Q: How does the starting minibinder sit on its target, 2-dehydro-3-deoxy-6-phosphogalactonate aldolase?

Target: MNETQRKTLDEALETLPLVAILRGIRPEEVEDVCDALVGAGFRMIEIPLNSPRPWESIERAVAHCPASVLIGAGTVLEAADAERLERLGAPLMVTPNTDPEVIRAGVDHGLAPMIGCMTPSEALAAARSGARALKLFPAARLGTGYFKDISAILPEALPVLAVGGIERSNMAEWHAVGVRGFGFGSNLYKPGRDAAEIAEIAADLVAEWRRLEGGEG

Starting design: HSYASAYLYAILDDMEEDLLESEDNEEGLAYVYEARRRLDAYEASENFEYGKDKARVYALLAAADFYF

A model of the two together, with the target as the first chain:
């Protein structure tokens, strides 16, 4: 990740820490879906590697999106994929789990590891391995009470994003317990969803985040 | 660790219950059942295969979560 991308990432995580998860996207949808998301204000987009032809989709997203938007892969299970992400200029490496070998590979290739964790032990291992952010997954089924209980042992400097079952209506309760961002899956993107509908949902999510940060509704 | 597996089993049970009450649940249930199968293998098996099955359980959870 070059210095411009690093500054872009730091700014995105500070001001609008919202990740679009485009599970199942086909390469032919990429530009229109990314335009809908970027037009609404999203700055972080991940394409899960269990999607059709995922490397083609990632490459198209990187080529199409402005420099102010960071692209990455999700469902990264293999350390070898870190090198490919680096070559493609896709600096976000999002995982469902905590694997120190994969995390360190991401760090070694200058990526930003955004690491799926469920337990305090996983979160601490992710931090020690060089994670840039933690992803609490599956957030809604674990509940805000669970996060509140474990948050005291988590590294204060490391932002936690709530992922799994998050939509506009429950963002406030997660924000109240100290979550510092969100990942959105099927509530935002499903294969074949109309780009105009994606844009409307994305705009509502951005507006809710800004309301929560500004104290105005 | 056994605490992580206990949470994963509870989450998979919860997802299964919700999917069984919905229509067009076949694909989501397939992910849940495969995740359970791999978690069982993780709990029963030897160390190297354990690691891979656990990582796949989390990936299958993410795929199943897509149906909610």
């Amino acid at each position: 990740m070059n210095e411009t991308q690093r500054k872009t990432l730091d700014e995105a995580l500070e001001t609008l820490p919202l990740v679009a998860i485009l599970r199942g996207i086909r390469p032919e949808e990429v530009e229109d879906v990314c335009d809908a998301l970027v037009g609404a204000g999203f700055r972080m987009i991940e394409i899960p590697l269990n999607s059709p032809r995922p490397w083609e989709s990632i490459e198209r997203a990187v080529a199409h999106c402005p420099a102010s938007v960071l692209i990455g892969a999700g469902t990264v299970l293999e350390a070898a994929d870190a090198e490919r992400l680096e070559r493609l200029g896709a600096p976000l490496m999002v995982t469902p789990n905590t694997d120190p070998e994969v995390i360190r590979a991401g760090v070694d290739h200058g990526l930003a590891p955004m690491i799926g964790c469920m337990t305090p032990s996983e979160a601490l291992a992710a931090a020690r391995s060089g994670a840039r952010a933690l992803k609490l997954f599956p957030a809604a089924r674990l509940g805000t009470g669970y996060f509140k209980d474990i948050s005291a042992i988590l590294p204060e400097a490391l932002p936690v994003l709530a992922v799994g079952g998050i939509e506009r209506s429950n963002m406030a309760e997660w924000h109240a317990v100290g979550v510092r961002g969100f990942g959105f899956g099927s509530n935002l993107y499903k294969p074949g969803r109309d780009a105009a509908e994606i844009a409307e949902i994305a705009a509502d999510l951005v507006a809710e985040w800004r309301r929560l940060e500004g104290g105005e509704g | 660790h056994s605490y992580a597996s206990a949470y994963l089993y509870a989450i998979l049970d919860d997802m299964e219950e919700d999917l069984l009450e919905s229509e067009d649940n076949e694909e989501g249930l397939a992910y849940v059942y495969e995740a359970r199968r791999r978690l069982d293998a993780y709990e029963a098996s030897e160390n190297f295969e354990y690691g891979k099955d656990k990582a796949r359980v989390y990936a299958l959870l993410a795929a199943a979560d897509f149906y909610f």

A: Every structure and outcome here is predicted rather than measured. Binder helix 1 rests on target Met118 and Pro138, with its Asp14 and Asp18 forming salt bridges to target Arg141. Helix 3 covers target Pro96 and Phe137. Each step mutates the reference, the best binder so far.

Q: What comes of tyrosine in place of Asp14 and lysine in place of Phe68?

A: Predicted binding is sharply reduced, with no reliable pose. Both original residues contact target Arg141, so losing an acid and adding a positive charge there may be responsible.

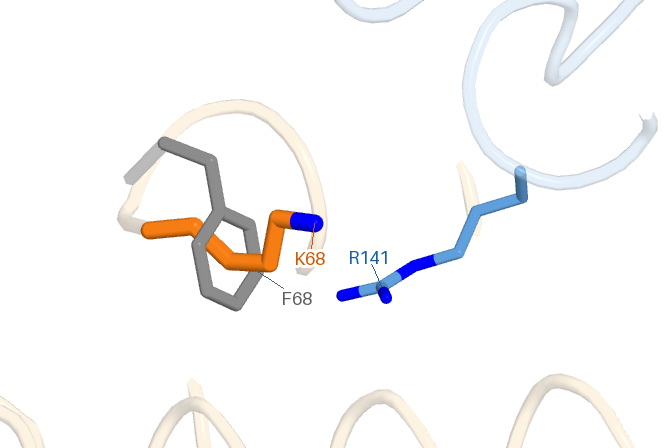
Lysine in place of Phe68 near target Arg141, with old side chains gray, new orange and target residues blue. Here and below, any dashes link polar atoms that lie close in one sampled model; only those that persist from model to model count as bonds in the text.

Q: And glycine in place of Ala55, valine in place of Leu61 and arginine in place of Ala62?

A: This underperforms in silico. Binder Val61 still meets target Phe137, but binder Arg62 approaches target Lys135, suggesting charge repulsion.

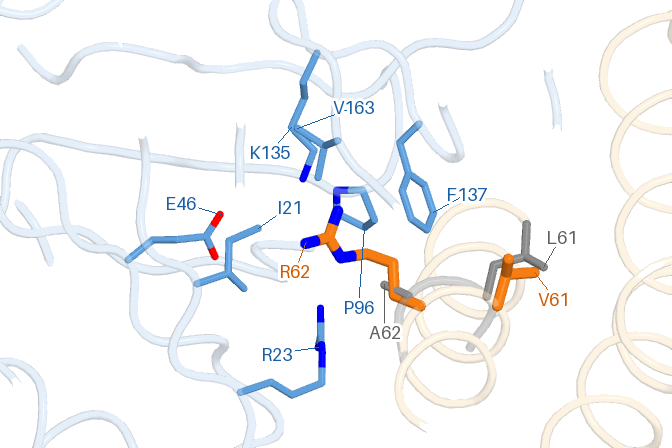
Binder Arg62 and Val61 with target Lys135 and Phe137.

Q: What about leucine in place of Ile11, glycine in place of Leu61 and phenylalanine in place of Ala62?

A: The modelled interaction gets much weaker, and placement is uncertain. The originals cover target Pro138 and Phe137; glycine may remove packing and loosen the helix.

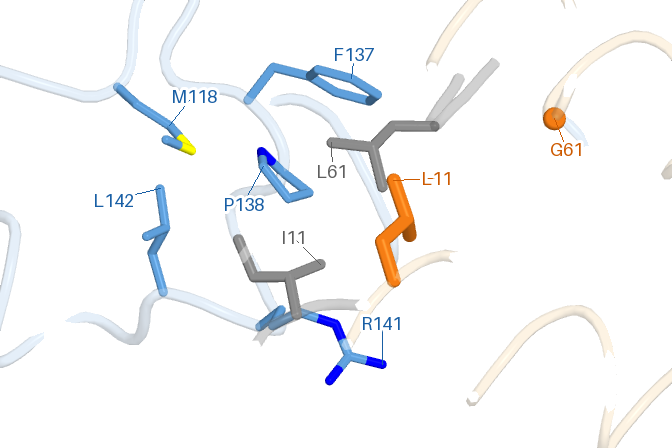
Binder Leu11 and Gly61 with target Phe137 and Pro138.

Q: Glutamate in place of Asp14, glutamate in place of Tyr58 and leucine in place of Phe68?

A: These are expected to reduce affinity greatly. No dependable pose emerges, but binder Tyr58 normally lies against target Pro96 and Met118, a nonpolar patch probably unsuited to charge.

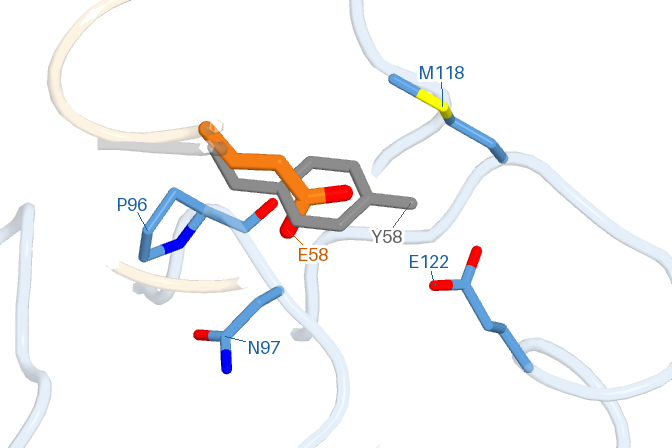
Binder Glu58 with target Pro96, Met118 and Glu122.

Q: Glutamate in place of Ile11, isoleucine in place of Tyr58 and aspartate in place of Ala62?

A: The variant underperforms badly in silico, without a settled position. One possible cost is an acid where binder Ile11 meets nonpolar target Pro138.

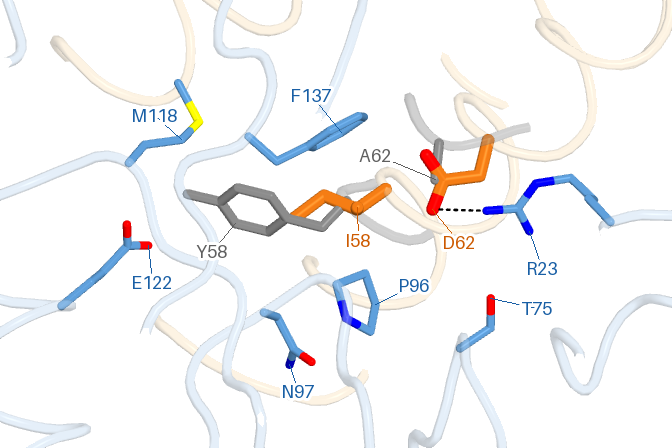
Binder Ile58 and Asp62 with target Pro96 and Phe137.

Q: How about valine in place of Leu61, methionine in place of Ala62 and valine in place of Asp65?

A: This is predicted to diminish binding severely, leaving the pose unresolved. All three originals touch target Phe137, and valines, which suit helices poorly, might distort that face.

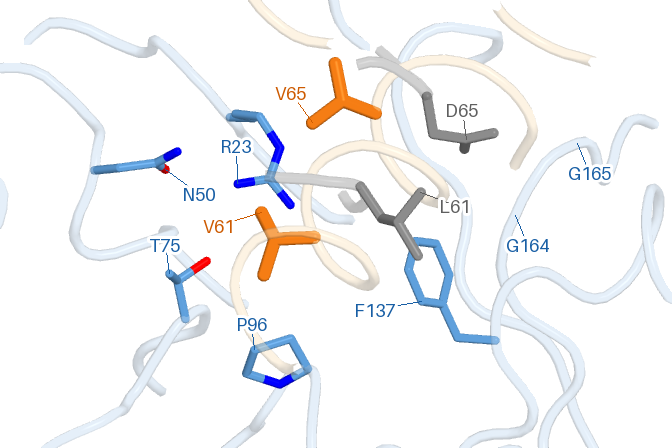
Binder Val65 and Val61, overlaid on the earlier pose, with target Phe137 and Gly164.

Q: Glycine in place of Asp14 and arginine in place of Phe68?

A: Predicted binding is reduced. The new arrangement is uncertain, but target Arg141 loses an acidic partner and may gain a repelling neighbour.

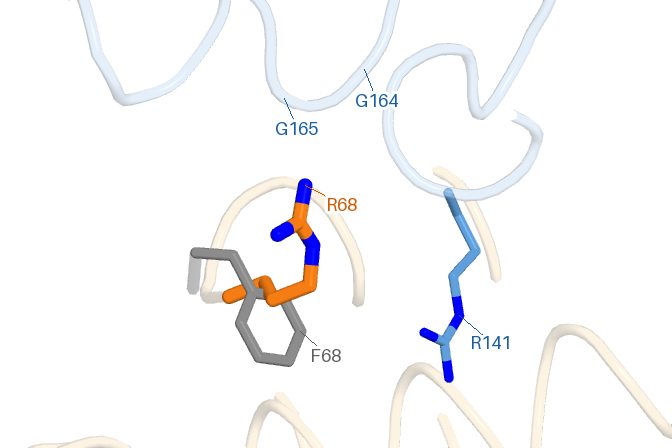
Binder Arg68 with target Arg141.

Q: Leucine in place of Ile11, aspartate in place of Phe66 and leucine in place of Phe68?

A: Predicted binding is essentially unchanged, so the start remains the reference. Binder position 66 trades packing against target Lys190 and Pro191 for a salt bridge to target Arg23, while binder Leu68 only grazes target Arg141. Gains and losses may cancel.

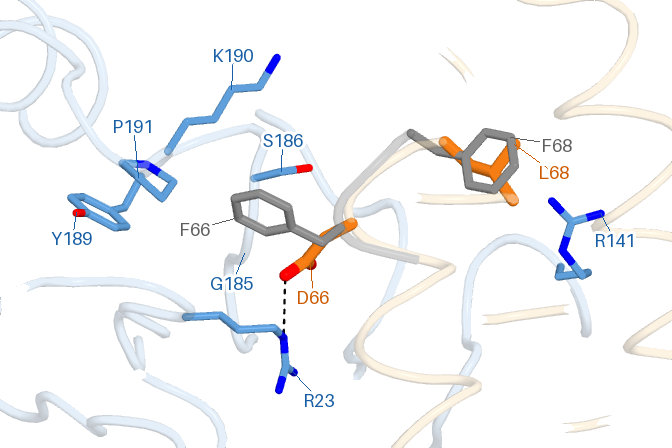
Binder Asp66 and Leu68 with target Arg23 and Arg141.

Q: Valine in place of Leu8, phenylalanine in place of Tyr58 and valine in place of Ala62?

A: The modelled interaction gets far weaker, with no trustworthy placement. Phenylalanine cannot make the tyrosine's hydrogen bond to target Glu122, though either valine could also contribute.

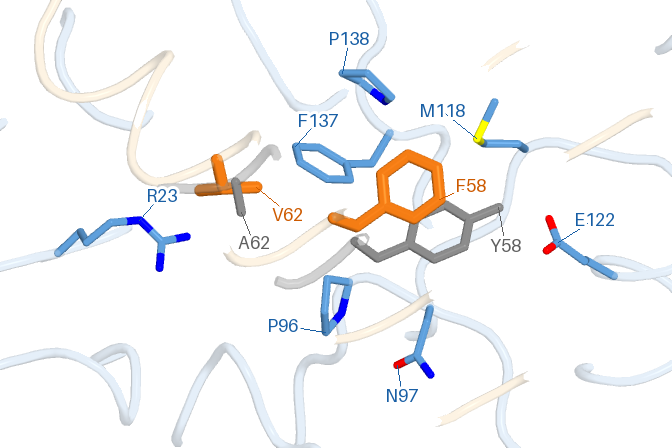
Binder Phe58 and Val62 with target Glu122 and Phe137.

Q: What follows from phenylalanine in place of Ala4 and glutamate in place of Ala62?

A: This outperforms the start in silico and becomes the reference. Binder Phe4 packs against target Met118 and Thr119, which alanine hardly reaches. Binder Glu62 retains contact with target Phe137, adding salt bridges to target Arg23 and Lys135 and a hydrogen bond to target Thr75. Fuller packing and complementary charge may both help.

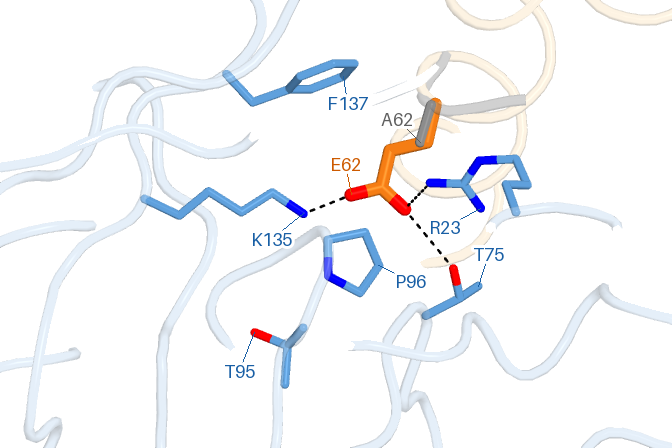
Binder Glu62 with target Arg23, Thr75 and Lys135.

Q: Threonine in place of Asp14 and glycine in place of Ala59?

A: The pair is expected to reduce affinity. The salt bridge to target Arg141 becomes a hydrogen bond, probably a weaker link, and glycine loses glancing contacts with target Thr75 and Leu77.

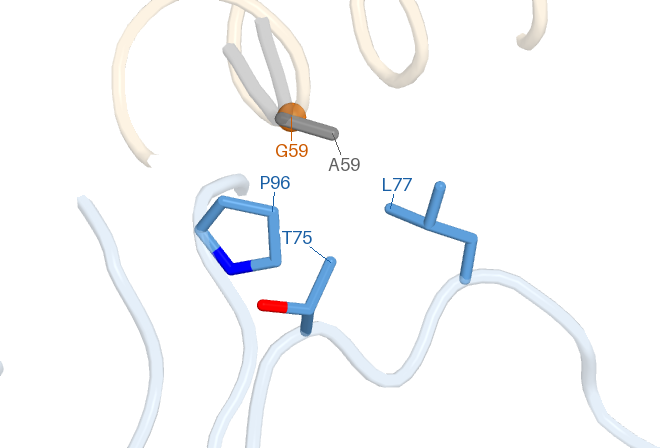
Binder Gly59 with target Thr75, Leu77 and Pro96.

Q: Lysine in place of Leu61 and aspartate in place of Ala63?

A: Predicted binding is greatly reduced, and the pose is unclear. Binder Leu61 lies against target Phe137 and Pro138, where burying a charge is probably costly.

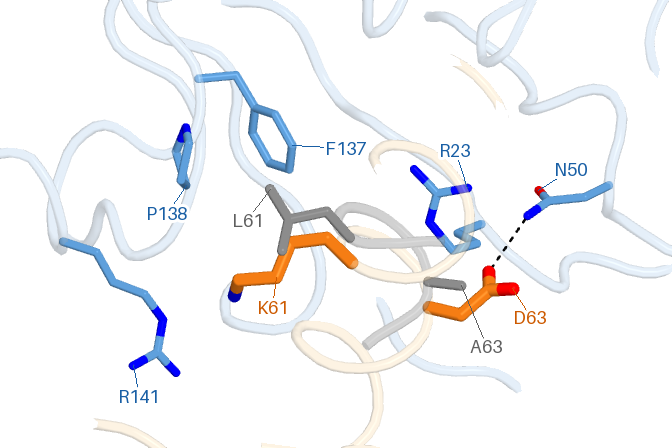
Binder Lys61 and Asp63 with target Arg23 and Phe137.

Q: Glutamate in place of Met15, phenylalanine in place of Tyr58 and tryptophan in place of Phe66?

A: In silico, this underperforms heavily and cannot be placed reliably. The tyrosine hydroxyl disappears again, and packing against target Arg141 and Pro191 may suffer.

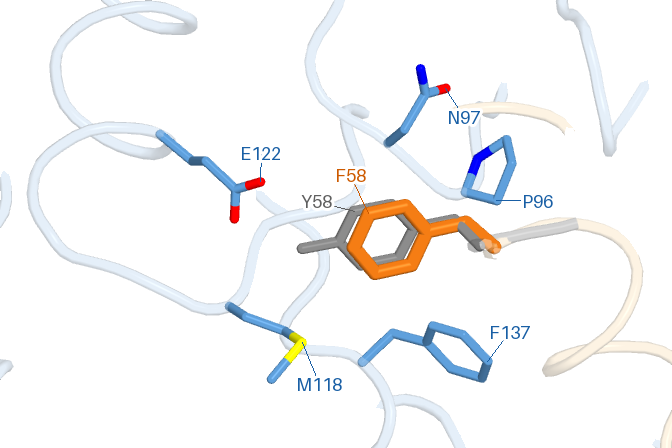
Binder Phe58 with target Pro96 and Glu122.

Q: Leucine in place of Glu62, tryptophan in place of Ala63 and leucine in place of Phe66?

A: The modelled interaction gets much weaker. Despite new packing by tryptophan, the salt bridges to target Arg23 and Lys135 vanish, and binder Leu66 merely brushes the loop around target Ser186.

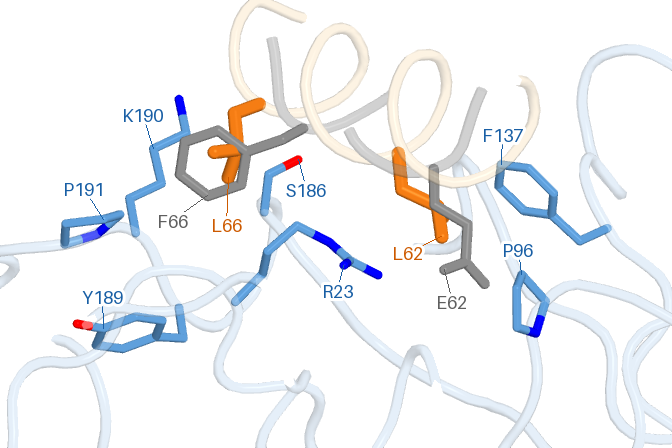
Binder Leu62 and Leu66 with target Arg23 and Ser186.

Q: Alanine in place of Lys52 and glycine in place of Glu62?

A: This step is predicted to diminish binding steeply, with no clear pose. Losing binder Lys52's salt bridge to target Glu78, along with those of binder Glu62, is a likely cause.

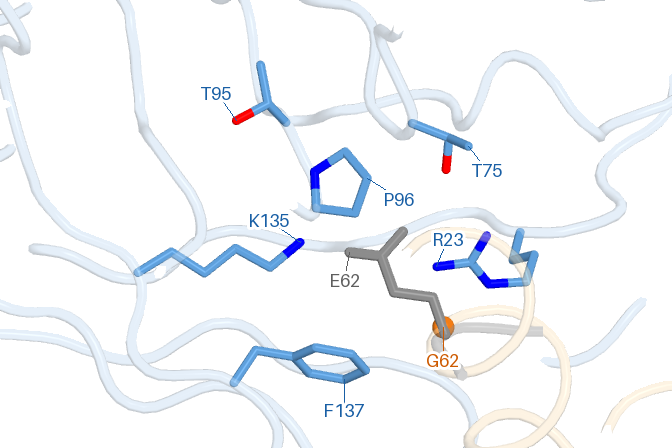
Binder Gly62 with target Arg23 and Lys135.

Q: Isoleucine in place of Tyr7, glycine in place of Ala55 and methionine in place of Tyr58?

A: Predicted binding is greatly improved, making this the reference. Binder Met58 gives up the hydrogen bond to target Glu122 but nestles among target Pro96, Met118 and Phe137, which plausibly suit a flexible nonpolar chain. The smaller binder Ile7 and Gly55 shed some packing, while binder Tyr50 gains contacts with target Ser121 and Glu122. No single mutation can be credited.

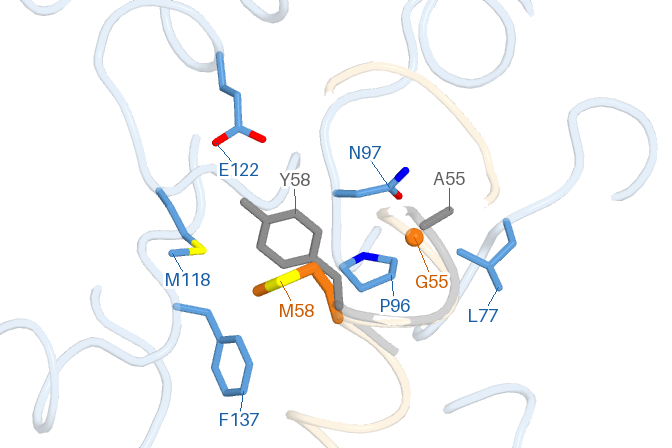
Binder Met58 and Gly55 with target Pro96, Met118 and Phe137.

Q: Tyrosine in place of Ala59, isoleucine in place of Glu62 and phenylalanine in place of Asp65?

A: These are expected to reduce affinity sharply. Both aromatics add packing, apparently too little to offset losing the salt bridges to target Arg23 and Lys135 and a backbone hydrogen bond to target Ser186.

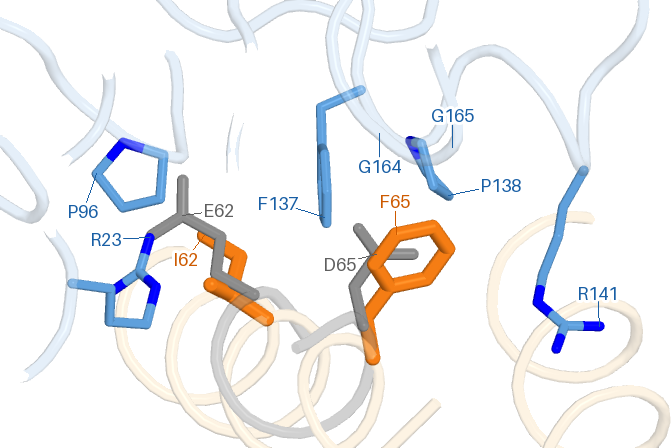
Binder Ile62 and Phe65 with target Arg23 and Phe137.

Q: Asparagine in place of Glu49, serine in place of Leu61 and asparagine in place of Asp65?

A: The modelled interaction gets weaker. A like charge near target Glu122 goes, but binder Ser61 scarcely reaches target Phe137 and binder Tyr50 loses its hydrogen bond, which may outweigh that relief.

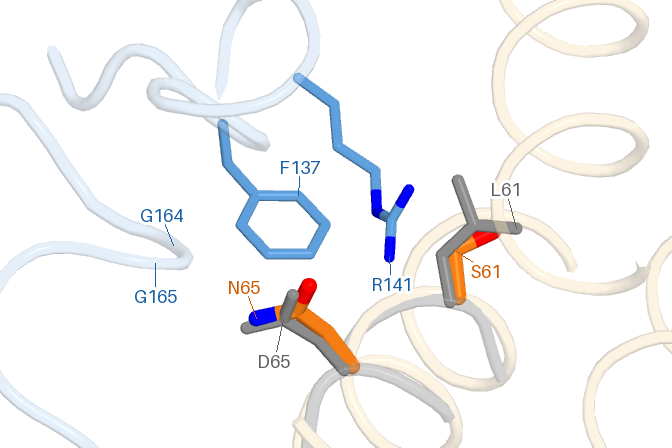
Binder Asn65 and Ser61 with target Phe137 and Arg141.

Q: Which design comes out best overall?

A: The one carrying Phe4, Ile7, Gly55, Met58 and Glu62, which far outperforms the start in silico and has a confidently predicted interface.

Final design: HSYFSAILYAILDDMEEDLLESEDNEEGLAYVYEARRRLDAYEASENFEYGKDKGRVMALLEAADFYF

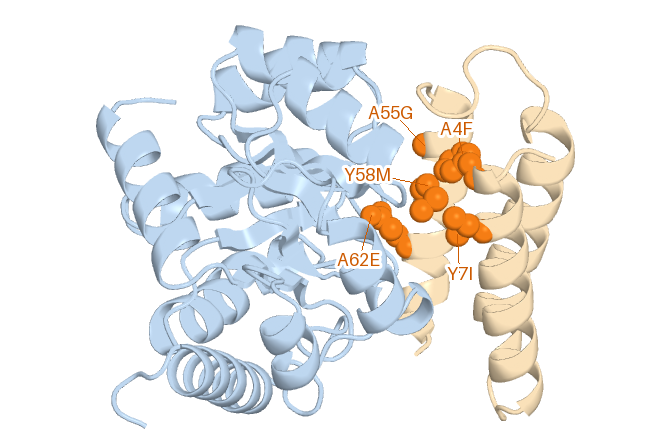
The final complex, target pale blue and binder pale orange, with side chains that differ from the start as orange spheres.

Q: What does this target want from a binder?

A: The predictions favor a nonpolar centre: binder Ile7, Leu8, Ile11, Met58 and Leu61 against target Pro96, Met118, Phe137 and Pro138. Around it they favor matched charges, with binder Glu62 facing target Arg23 and Lys135, binder Asp14 and Asp18 facing target Arg141, and binder Lys52 facing target Glu78. Binder Phe66 covers the loop at target Ser186, though aspartate appears tolerated there.

Since mutations come in groups, individual preferences are inferences. With that caution, the predictions argue against uncharged or positive replacements for binder Glu62, shrinking or charging binder Leu61, and trading acidic partners for positive charge near target Arg141.